Side-chain swaps in a minibinder against an eL8/eL30/eS12/Gadd45 domain protein

The target is the ribosomal protein eL8/eL30/eS12/Gadd45 domain-containing protein from Eubacteriales.

Target sequence: MIKNKIYGLIGLARRAGKIAFGTESSIDTIKRKKAKLVIVAENCSDRTKKNFDLVCKEENVPIRVFGTIEELSDSIGQDNKAVIVIKDIGFSNEIIKKIDGGEIIG

Starting binder sequence: MSALERAAAALEDLVDVYASLRRMWPGMDPRTKRALAEDIRRALRRARALGEPVRRDPSDPVRAGRIRRDLARFLAELEGMLRQ

Folding the sequences together gives this model.
């Protein structure tokens, strides 16, 4: 499944020390110019989605809505994390390719 | 699902995740490579464990052969990464 590949990459990025998670840490990472991709859970609040969309646009950081809070949290060995930040461009590019390329064209 | 089907699916998942890592590996800094070495070793152990059910299931020798070949290639690729 394409989702398993994405969560696998997130897990590797976590073990490589290349992620931040949770609302405050994620915003700090974005504002410090260390964020390369922000992933927001599909089932988080609309306020959370809107907040991170605005911050990412201001800081010119790619953002994707993908997965559920449970799925994302499990991929990084955590609980109840609605937002994950990828801090490495290599992992970011591979994850974006799989999220965008996993959608059927046509 | 047969033992061969289960092994093939598990191997495909490992291959897909580690193909991306393999592409990134040449440009990755040594500290990050060291941090991921344990994950690569864990993937090697998981992949090697797939060999047992494949060897023990006589139901489809052609499919078993293909799985063993793909498995050997995957193992060699990951072992090569650890040497870099």
């Amino acid at each position: 499944m394409i989702k398993n590949k994405i969560y696998g990459l997130i897990g590797l990025a976590r073990r490589a020390g290349k992620i931040a998670f949770g609302t405050e840490s994620s915003i700090d990472t974005i504002k410090r110019k260390k964020a390369k991709l922000v992933i927001v859970a599909e089932n988080c609040s609309d306020r959370t989605k809107k907040n991170f969309d605005l911050v990412c646009k201001e800081e010119n950081v790619p953002i994707r809505v993908f997965g559920t809070i449970e799925e994302l949290s499990d991929s990084i060995g955590q609980d109840n994390k609605a937002v994950i930040v990828i801090k490495d461009i290599g992992f970011s590019n591979e994850i974006i390719k799989k999220i965008d390329g996993g959608e059927i064209i046509g | 699902m047969s033992a061969l089907e289960r092994a093939a699916a598990a191997l495909e998942d490992l291959v897909d995740v580690y193909a991306s890592l393999r592409r990134m590996w040449p440009g990755m800094d040594p500290r990050t490579k060291r941090a991921l070495a344990e994950d690569i070793r864990r993937a090697l152990r998981r992949a090697r464990a797939l060999g047992e059910p494949v060897r023990r299931d006589p139901s489809d020798p052609v499919r078993a052969g293909r799985i063993r070949r793909d498995l050997a290639r995957f193992l060699a690729e990951l072992e090569g990464m650890l040497r870099q």

Every structure and every change in binding described here is a computed prediction, not a measurement.

What does Arg83Ser, near the end of the binder's third helix, do to the starting design? It ranks about the same. Neither the long, charged arginine nor the small serine keeps a contact with the target, which may be why the swap matters so little. The starting design remains the incumbent, the best design so far.

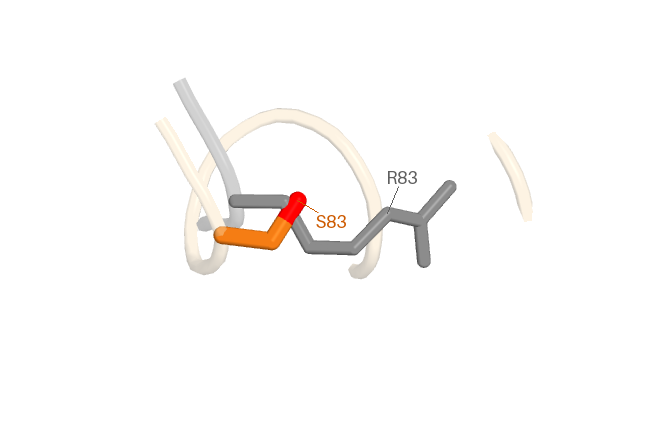
Arg83Ser, with no target residue near enough to draw; close-ups show the old side chain in gray, the new one in orange and any target residues in blue. Only one of the repeated predictions is pictured each time, with dashes for its possible hydrogen bonds; the discussion ignores those that don't recur across predictions.

How does Leu21Glu, in the first helix, fare? The variant is predicted to bind far more weakly. The binder's Leu21 rests against the target's Leu12, whereas the glutamate version cannot be placed reliably on the target. Burying a carboxylate against a nonpolar surface probably costs its hydration without offering a partner in return. Leucine stays.

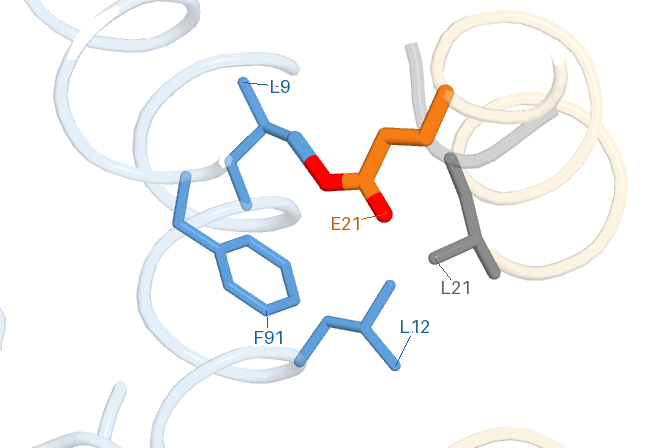
Leu21Glu with the target's Leu9, Leu12 and Phe91.

What follows from Gly80Arg in the third helix? Predicted affinity is essentially unchanged. Arginine adds bulk and positive charge, and generally suits a helix better than glycine, but neither residue engages the target from here. The swap is not kept.

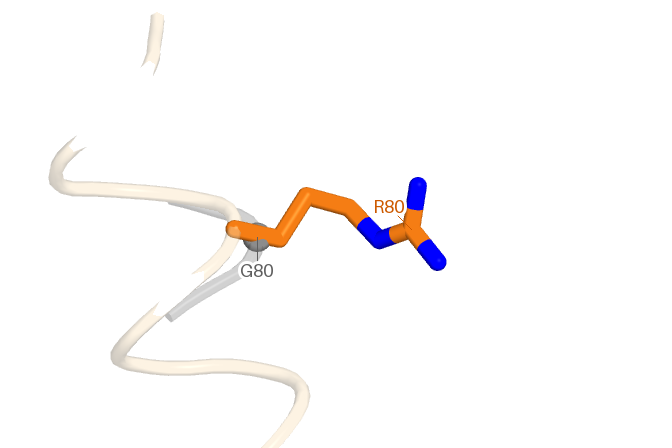
Gly80Arg, with no target residue within drawing range.

And Leu75Arg, in the same helix? It ranks far better and becomes the incumbent. Position 75 has no lasting contact with the target before or after. Elsewhere, the binder's Asp13 gains a hydrogen bond to the target's Asn4, while its Asp16 loses a salt bridge to the target's Lys5. An indirect effect on how the helices sit is possible, but these contacts do not explain so large a gain.

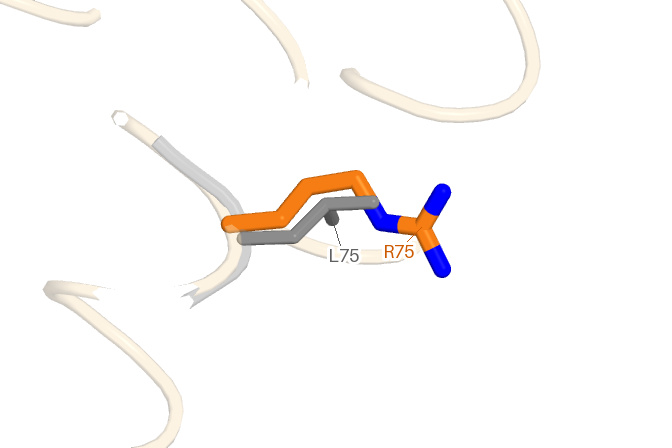
Leu75Arg, too far from the target for any of its residues to appear.

How does Val17Ile+Arg23Ile compare with the new incumbent? Predicted affinity decreases, and both swaps are dropped. Ile17 lies against the target's Lys5 and Gly8, just as valine does. Replacing Arg23 removes a positive charge from near the target's Lys97 and Lys98, but also removes a salt bridge to its Glu94. The binder's Met28 gains contact with the target's Phe91. The lost bridge is a plausible cause, though this step cannot separate the swaps.

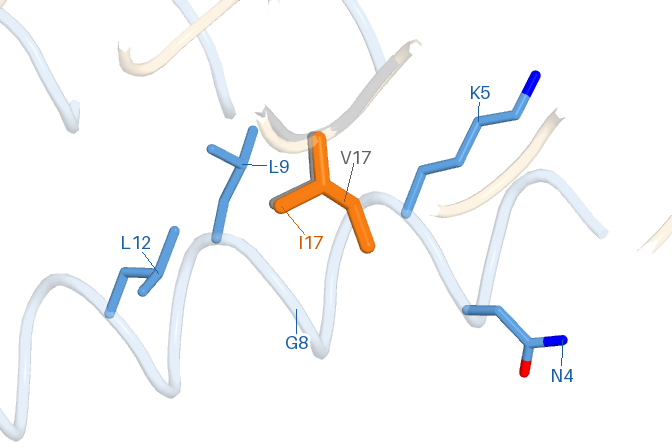
Val17Ile among the target's Asn4, Lys5, Gly8, Leu9 and Leu12.

What happens with Leu36Arg in the second helix? The design ranks far worse and is set aside. Leu36 nestles against the target's Leu12, Arg15 and Ala16, and with arginine no dependable binding arrangement emerges. A likely reason is that the swap puts a long, positive side chain on a largely nonpolar patch, beside another arginine.

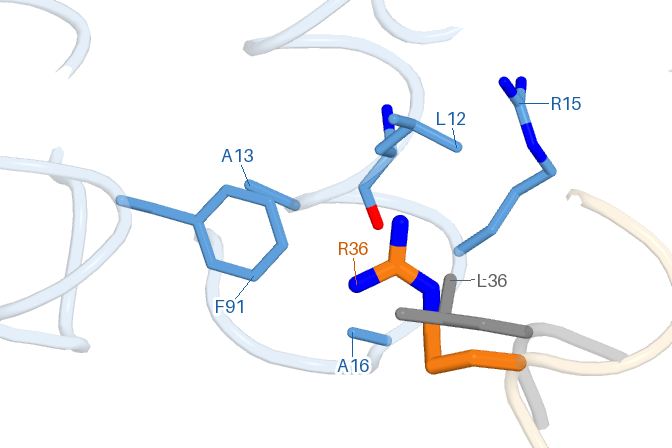
Leu36Arg laid onto the earlier design's pose, with the target's Leu12, Ala13, Arg15, Ala16 and Phe91.

Which way does Ser20His move the prediction? Predicted affinity decreases sharply, so serine is retained. Ser20, in the first helix, fits against the target's Leu9 and Glu94 and hydrogen-bonds to that glutamate. Histidine instead bonds to the target's Asp88 and touches its Gly90 and Phe91, while the binder's Asp13 loses its hydrogen bond to the backbone of the target's Met1. The ring may be too large for the serine's site, and its new partners do not appear to compensate.

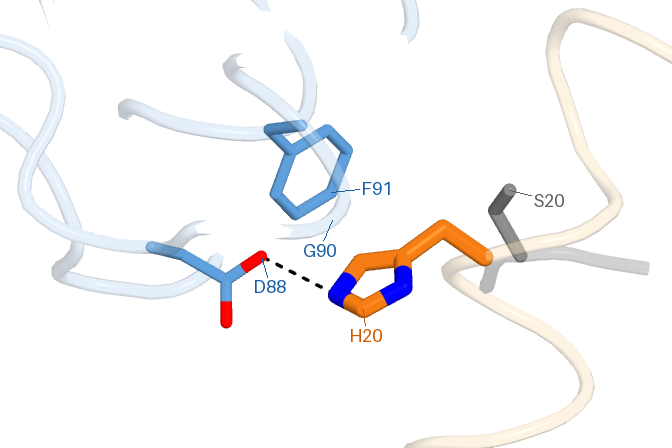
Ser20His, with the old binder laid onto the new pose, beside the target's Asp88, Gly90 and Phe91.

What is the effect of Leu36Val? The variant is predicted to bind much more weakly and is not kept. Valine gives up leucine's contacts with the target's Leu12, Arg15 and Ala16, and only grazes its Phe91. Salt bridges rearrange too: the binder's Asp16 trades the target's Lys98 for Lys5, and the binder's Asp29 pairs with the target's Lys18. Being nonpolar seems insufficient here, perhaps because the shorter, beta-branched valine lacks leucine's reach.

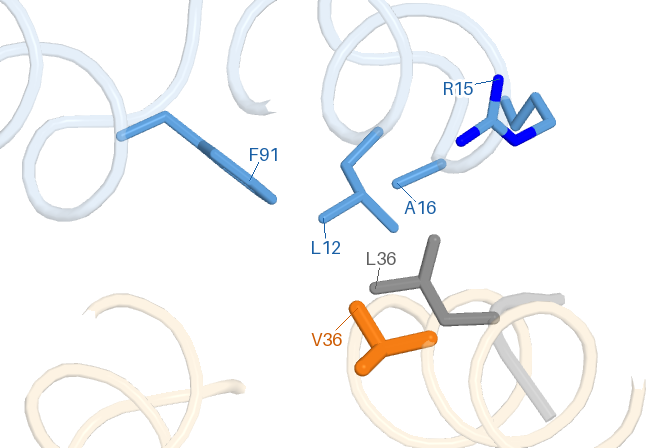
Leu36Val alongside the target's Leu12, Arg15, Ala16 and Phe91.

Where does Met24Gly, late in the first helix, rank? It ranks worse, and the incumbent stands. Methionine lies across the target's Gly90, Phe91 and Glu94, and glycine has no side chain to replace it. The binder shifts, so that its Asp13 loses hydrogen bonds to the target's Met1 and Asn4 and pairs with Lys98 instead. Both Asp13 and Asp16 end up near the target's like-charged Glu94. Methionine probably helps hold the helix in register.

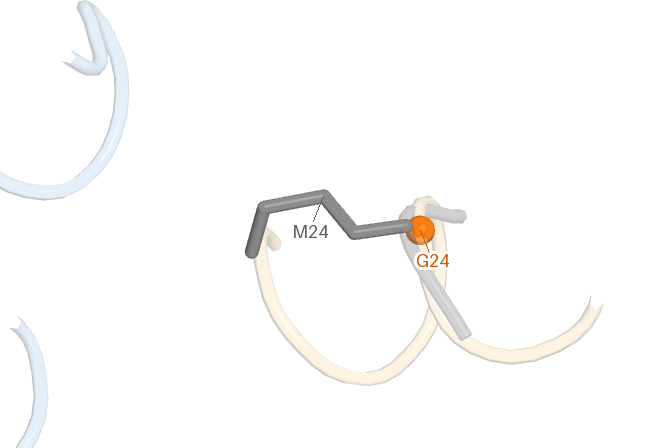
Met24Gly, with the old binder laid onto the new pose and no target residue close enough to show.

What about Met24Lys? Predicted affinity decreases greatly, and the swap is discarded. In place of methionine's fit against the target's Gly90, Phe91 and Glu94, there is no trustworthy model of the complex. Lysine is also long and flexible, so its charged tip is the likelier problem beside the aromatic ring, even with a glutamate nearby.

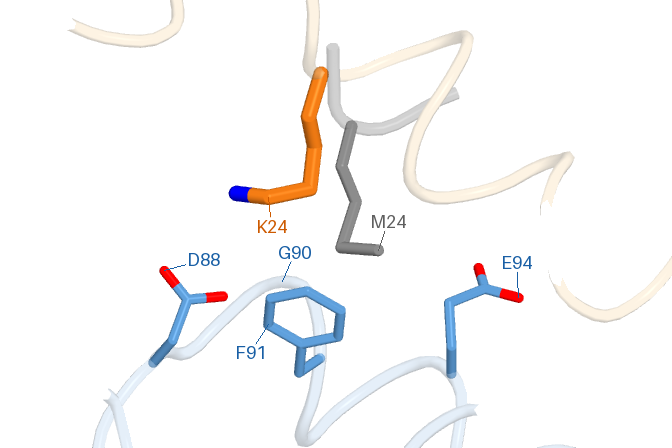
Met24Lys with the target's Asp88, Gly90, Phe91 and Glu94.

How does the binder respond to Asp13Phe+Ser20Asp? It ranks far worse, and neither swap goes forward. Phenylalanine cannot make Asp13's side-chain hydrogen bonds to the target's Met1 backbone and Asn4, and finds no stable contact of its own. Asp20 forms a salt bridge with the target's Lys98, but sets a negative charge beside Glu94, which serine hydrogen-bonds to. The binder's Val17 also leaves the target's Lys5 and Gly8. Either swap could account for the decline.

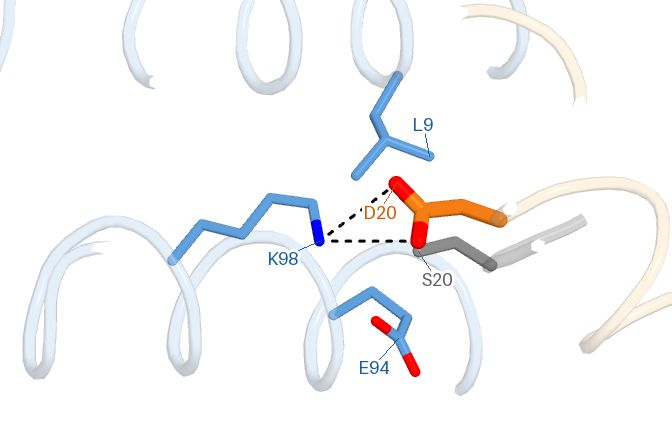
Ser20Asp near the target's Leu9, Glu94 and Lys98.

What comes of Asp16Val+Met24Gln? This pair is predicted to bind far more weakly, leaving the incumbent in place. Asp16 rests on the target's Lys5 and pairs with its Lys98, whereas valine merely brushes its Glu94. Gln24 exchanges methionine's packing for a hydrogen bond to the target's Asp88. The binder moves, and its Asp13 loses its bonds to the target's Met1 and Asn4. Losing a charge pair and losing a nonpolar contact may both contribute.

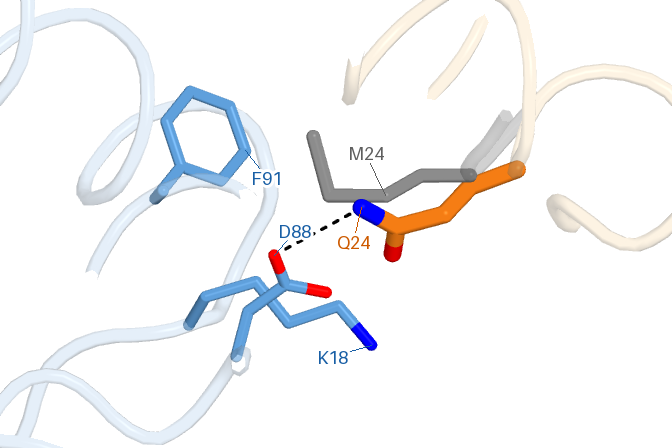
Met24Gln, with the old binder laid onto the new pose, and the target's Lys18, Asp88 and Phe91.

How does Val17Leu do? It ranks worse, so valine stays. Leucine keeps contact with the target's Gly8, but reaches Leu9 and Leu12 rather than Lys5. Meanwhile the binder's Tyr18 comes off the target's Leu12, its Ser20 comes off Leu9, and its Asp13 loses the bond to Asn4. The larger side chain seems to gain its contacts at its neighbors' expense.

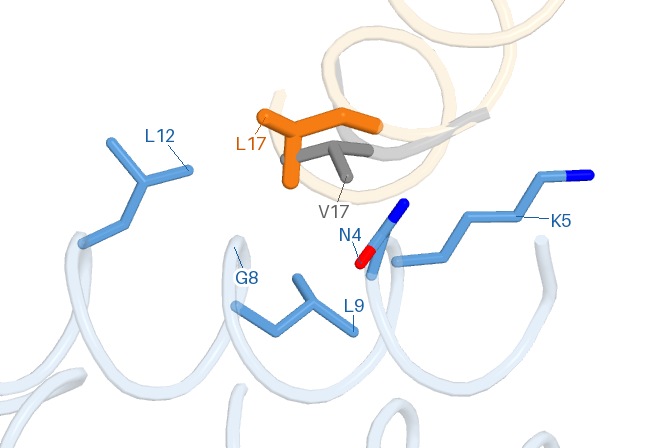
Val17Leu with the target's Asn4, Lys5, Gly8, Leu9 and Leu12.

What does Leu36Phe bring? Predicted affinity decreases steeply, and the incumbent is unchanged. Leucine's fit against the target's Leu12, Arg15 and Ala16 gives way to an uncertain placement of the binder, perhaps because the rigid ring is too bulky. Taken with arginine and valine, this suggests that the site selects for size and shape as well as nonpolar character.

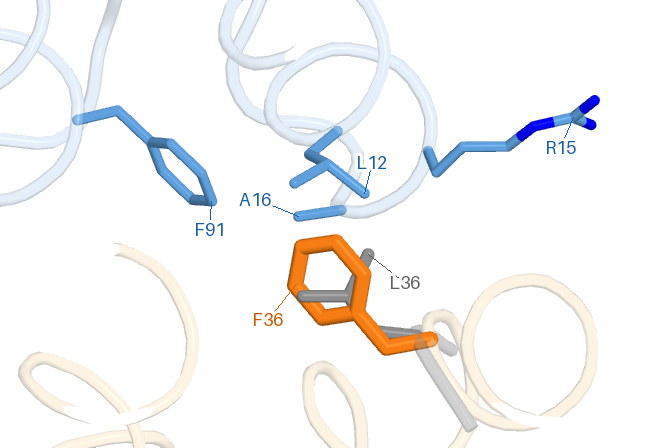
Leu36Phe beside the target's Leu12, Arg15, Ala16 and Phe91.

How does Val17Asp+Asp39Tyr turn out? The design is predicted to bind more weakly and is dropped. Asp17 loses valine's contacts with the target's Lys5 and Gly8. Tyr39, in the second helix, still lies against the target's Leu12 and Arg15, but cannot keep aspartate's salt bridge to that arginine. The binder's Asp13 also loses its hydrogen bonds to the target's Met1 and Asn4. With both swaps made together, the cost cannot be assigned to either.

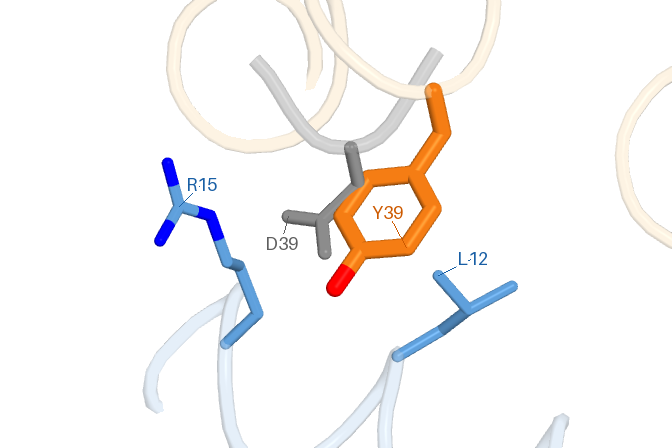
Asp39Tyr with the target's Leu12 and Arg15.

What does Ala3Glu, near the binder's amino terminus, change? Predicted affinity increases, and the swap joins Leu75Arg in the incumbent. Neither alanine nor glutamate holds a contact with the target, so the interface offers no explanation. Glutamate often stabilizes the first turn of a helix through its negative charge, but that is only a possibility here.

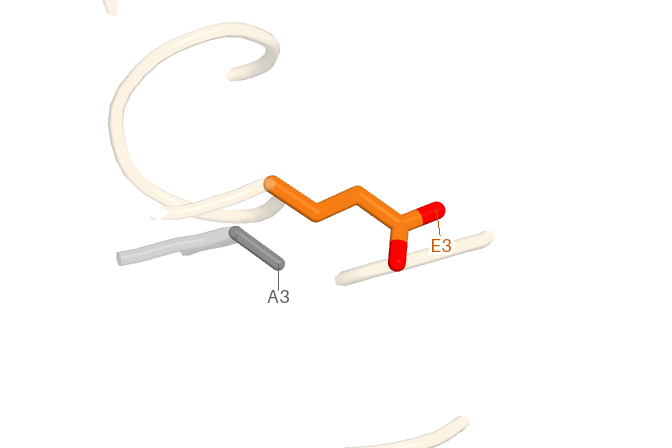
Ala3Glu, with no target residue near enough to include.

Where does Arg42Thr, in the second helix, leave the design? It ranks worse, and arginine is kept. Arg42 sits close to the target's Arg15, an apparent repulsion that threonine removes without making a contact of its own. The binder's Val17 also loses touch with the target's Leu9. The local contacts do not explain the result, which cautions against treating every pair of like charges as a flaw.

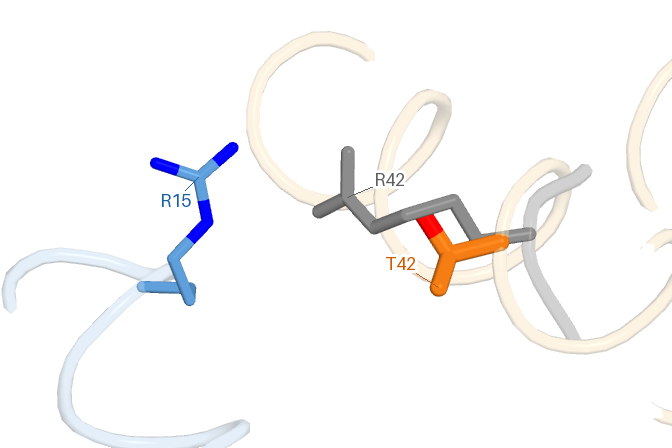
Arg42Thr and the target's Arg15.

What results from Asp39Ser+Ile67Val? The variant is predicted to bind more tightly and becomes the incumbent. Serine only skims the target's Leu12 and Arg15, giving up aspartate's packing and salt bridge. Position 67, in the third helix, has no regular target contact in either form. The binder's Arg23 is no longer close to the target's Lys97, which may ease repulsion. Neither swap can be credited alone, but the bridge to Arg15 appears dispensable in this combination.

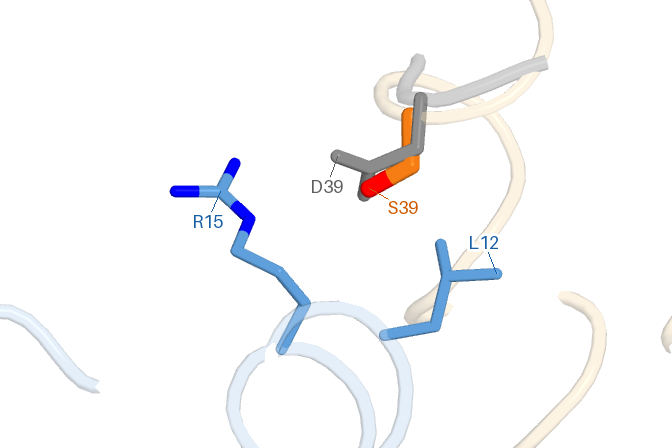
Asp39Ser next to the target's Leu12 and Arg15.

The best design overall carries Ala3Glu+Asp39Ser+Ile67Val+Leu75Arg. It ranks far better than the start, and its interface is predicted with confidence.

Final binder sequence: MSELERAAAALEDLVDVYASLRRMWPGMDPRTKRALAESIRRALRRARALGEPVRRDPSDPVRAGRVRRDLARFRAELEGMLRQ

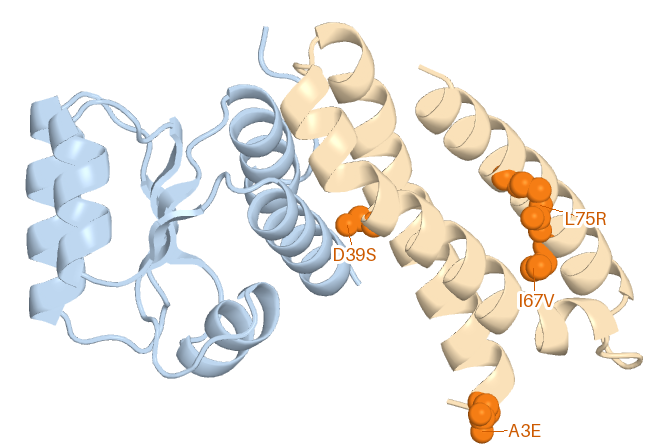
The whole final complex, with the target pale blue, the binder pale orange and the side chains that differ from the start as orange spheres.

What, then, does this target want from a binder? The predictions favor a closely fitted nonpolar core on the first two helices: Leu21 against the target's Leu12 and Phe91, Met24 across its Gly90, Phe91 and Glu94, and Leu36 against its Leu12, Arg15 and Ala16. A compact Val17 suits the target's surface at Lys5, Gly8 and Leu9, while the binder's Tyr18, never varied, also covers Leu12.

Around that core, the favored designs keep a small hydrogen-bonding Ser20 and a positive Arg23 facing the target's Glu94, with Asp13 bonded to the target's Met1 backbone and Asn4, and Asp16 paired with its Lys98. The evidence for Asp13, Asp16 and Arg23 is less direct, since each is changed only alongside another swap.

The predictions disfavor charged side chains in place of Leu21, Met24 or Leu36, bulkier ones at positions 17, 20 and 36, smaller ones at 24 and 36, and threonine in place of Arg42. They favor preserving the core while exploring positions outside it, since every step that improves the ranking includes a swap with no lasting contact to the target.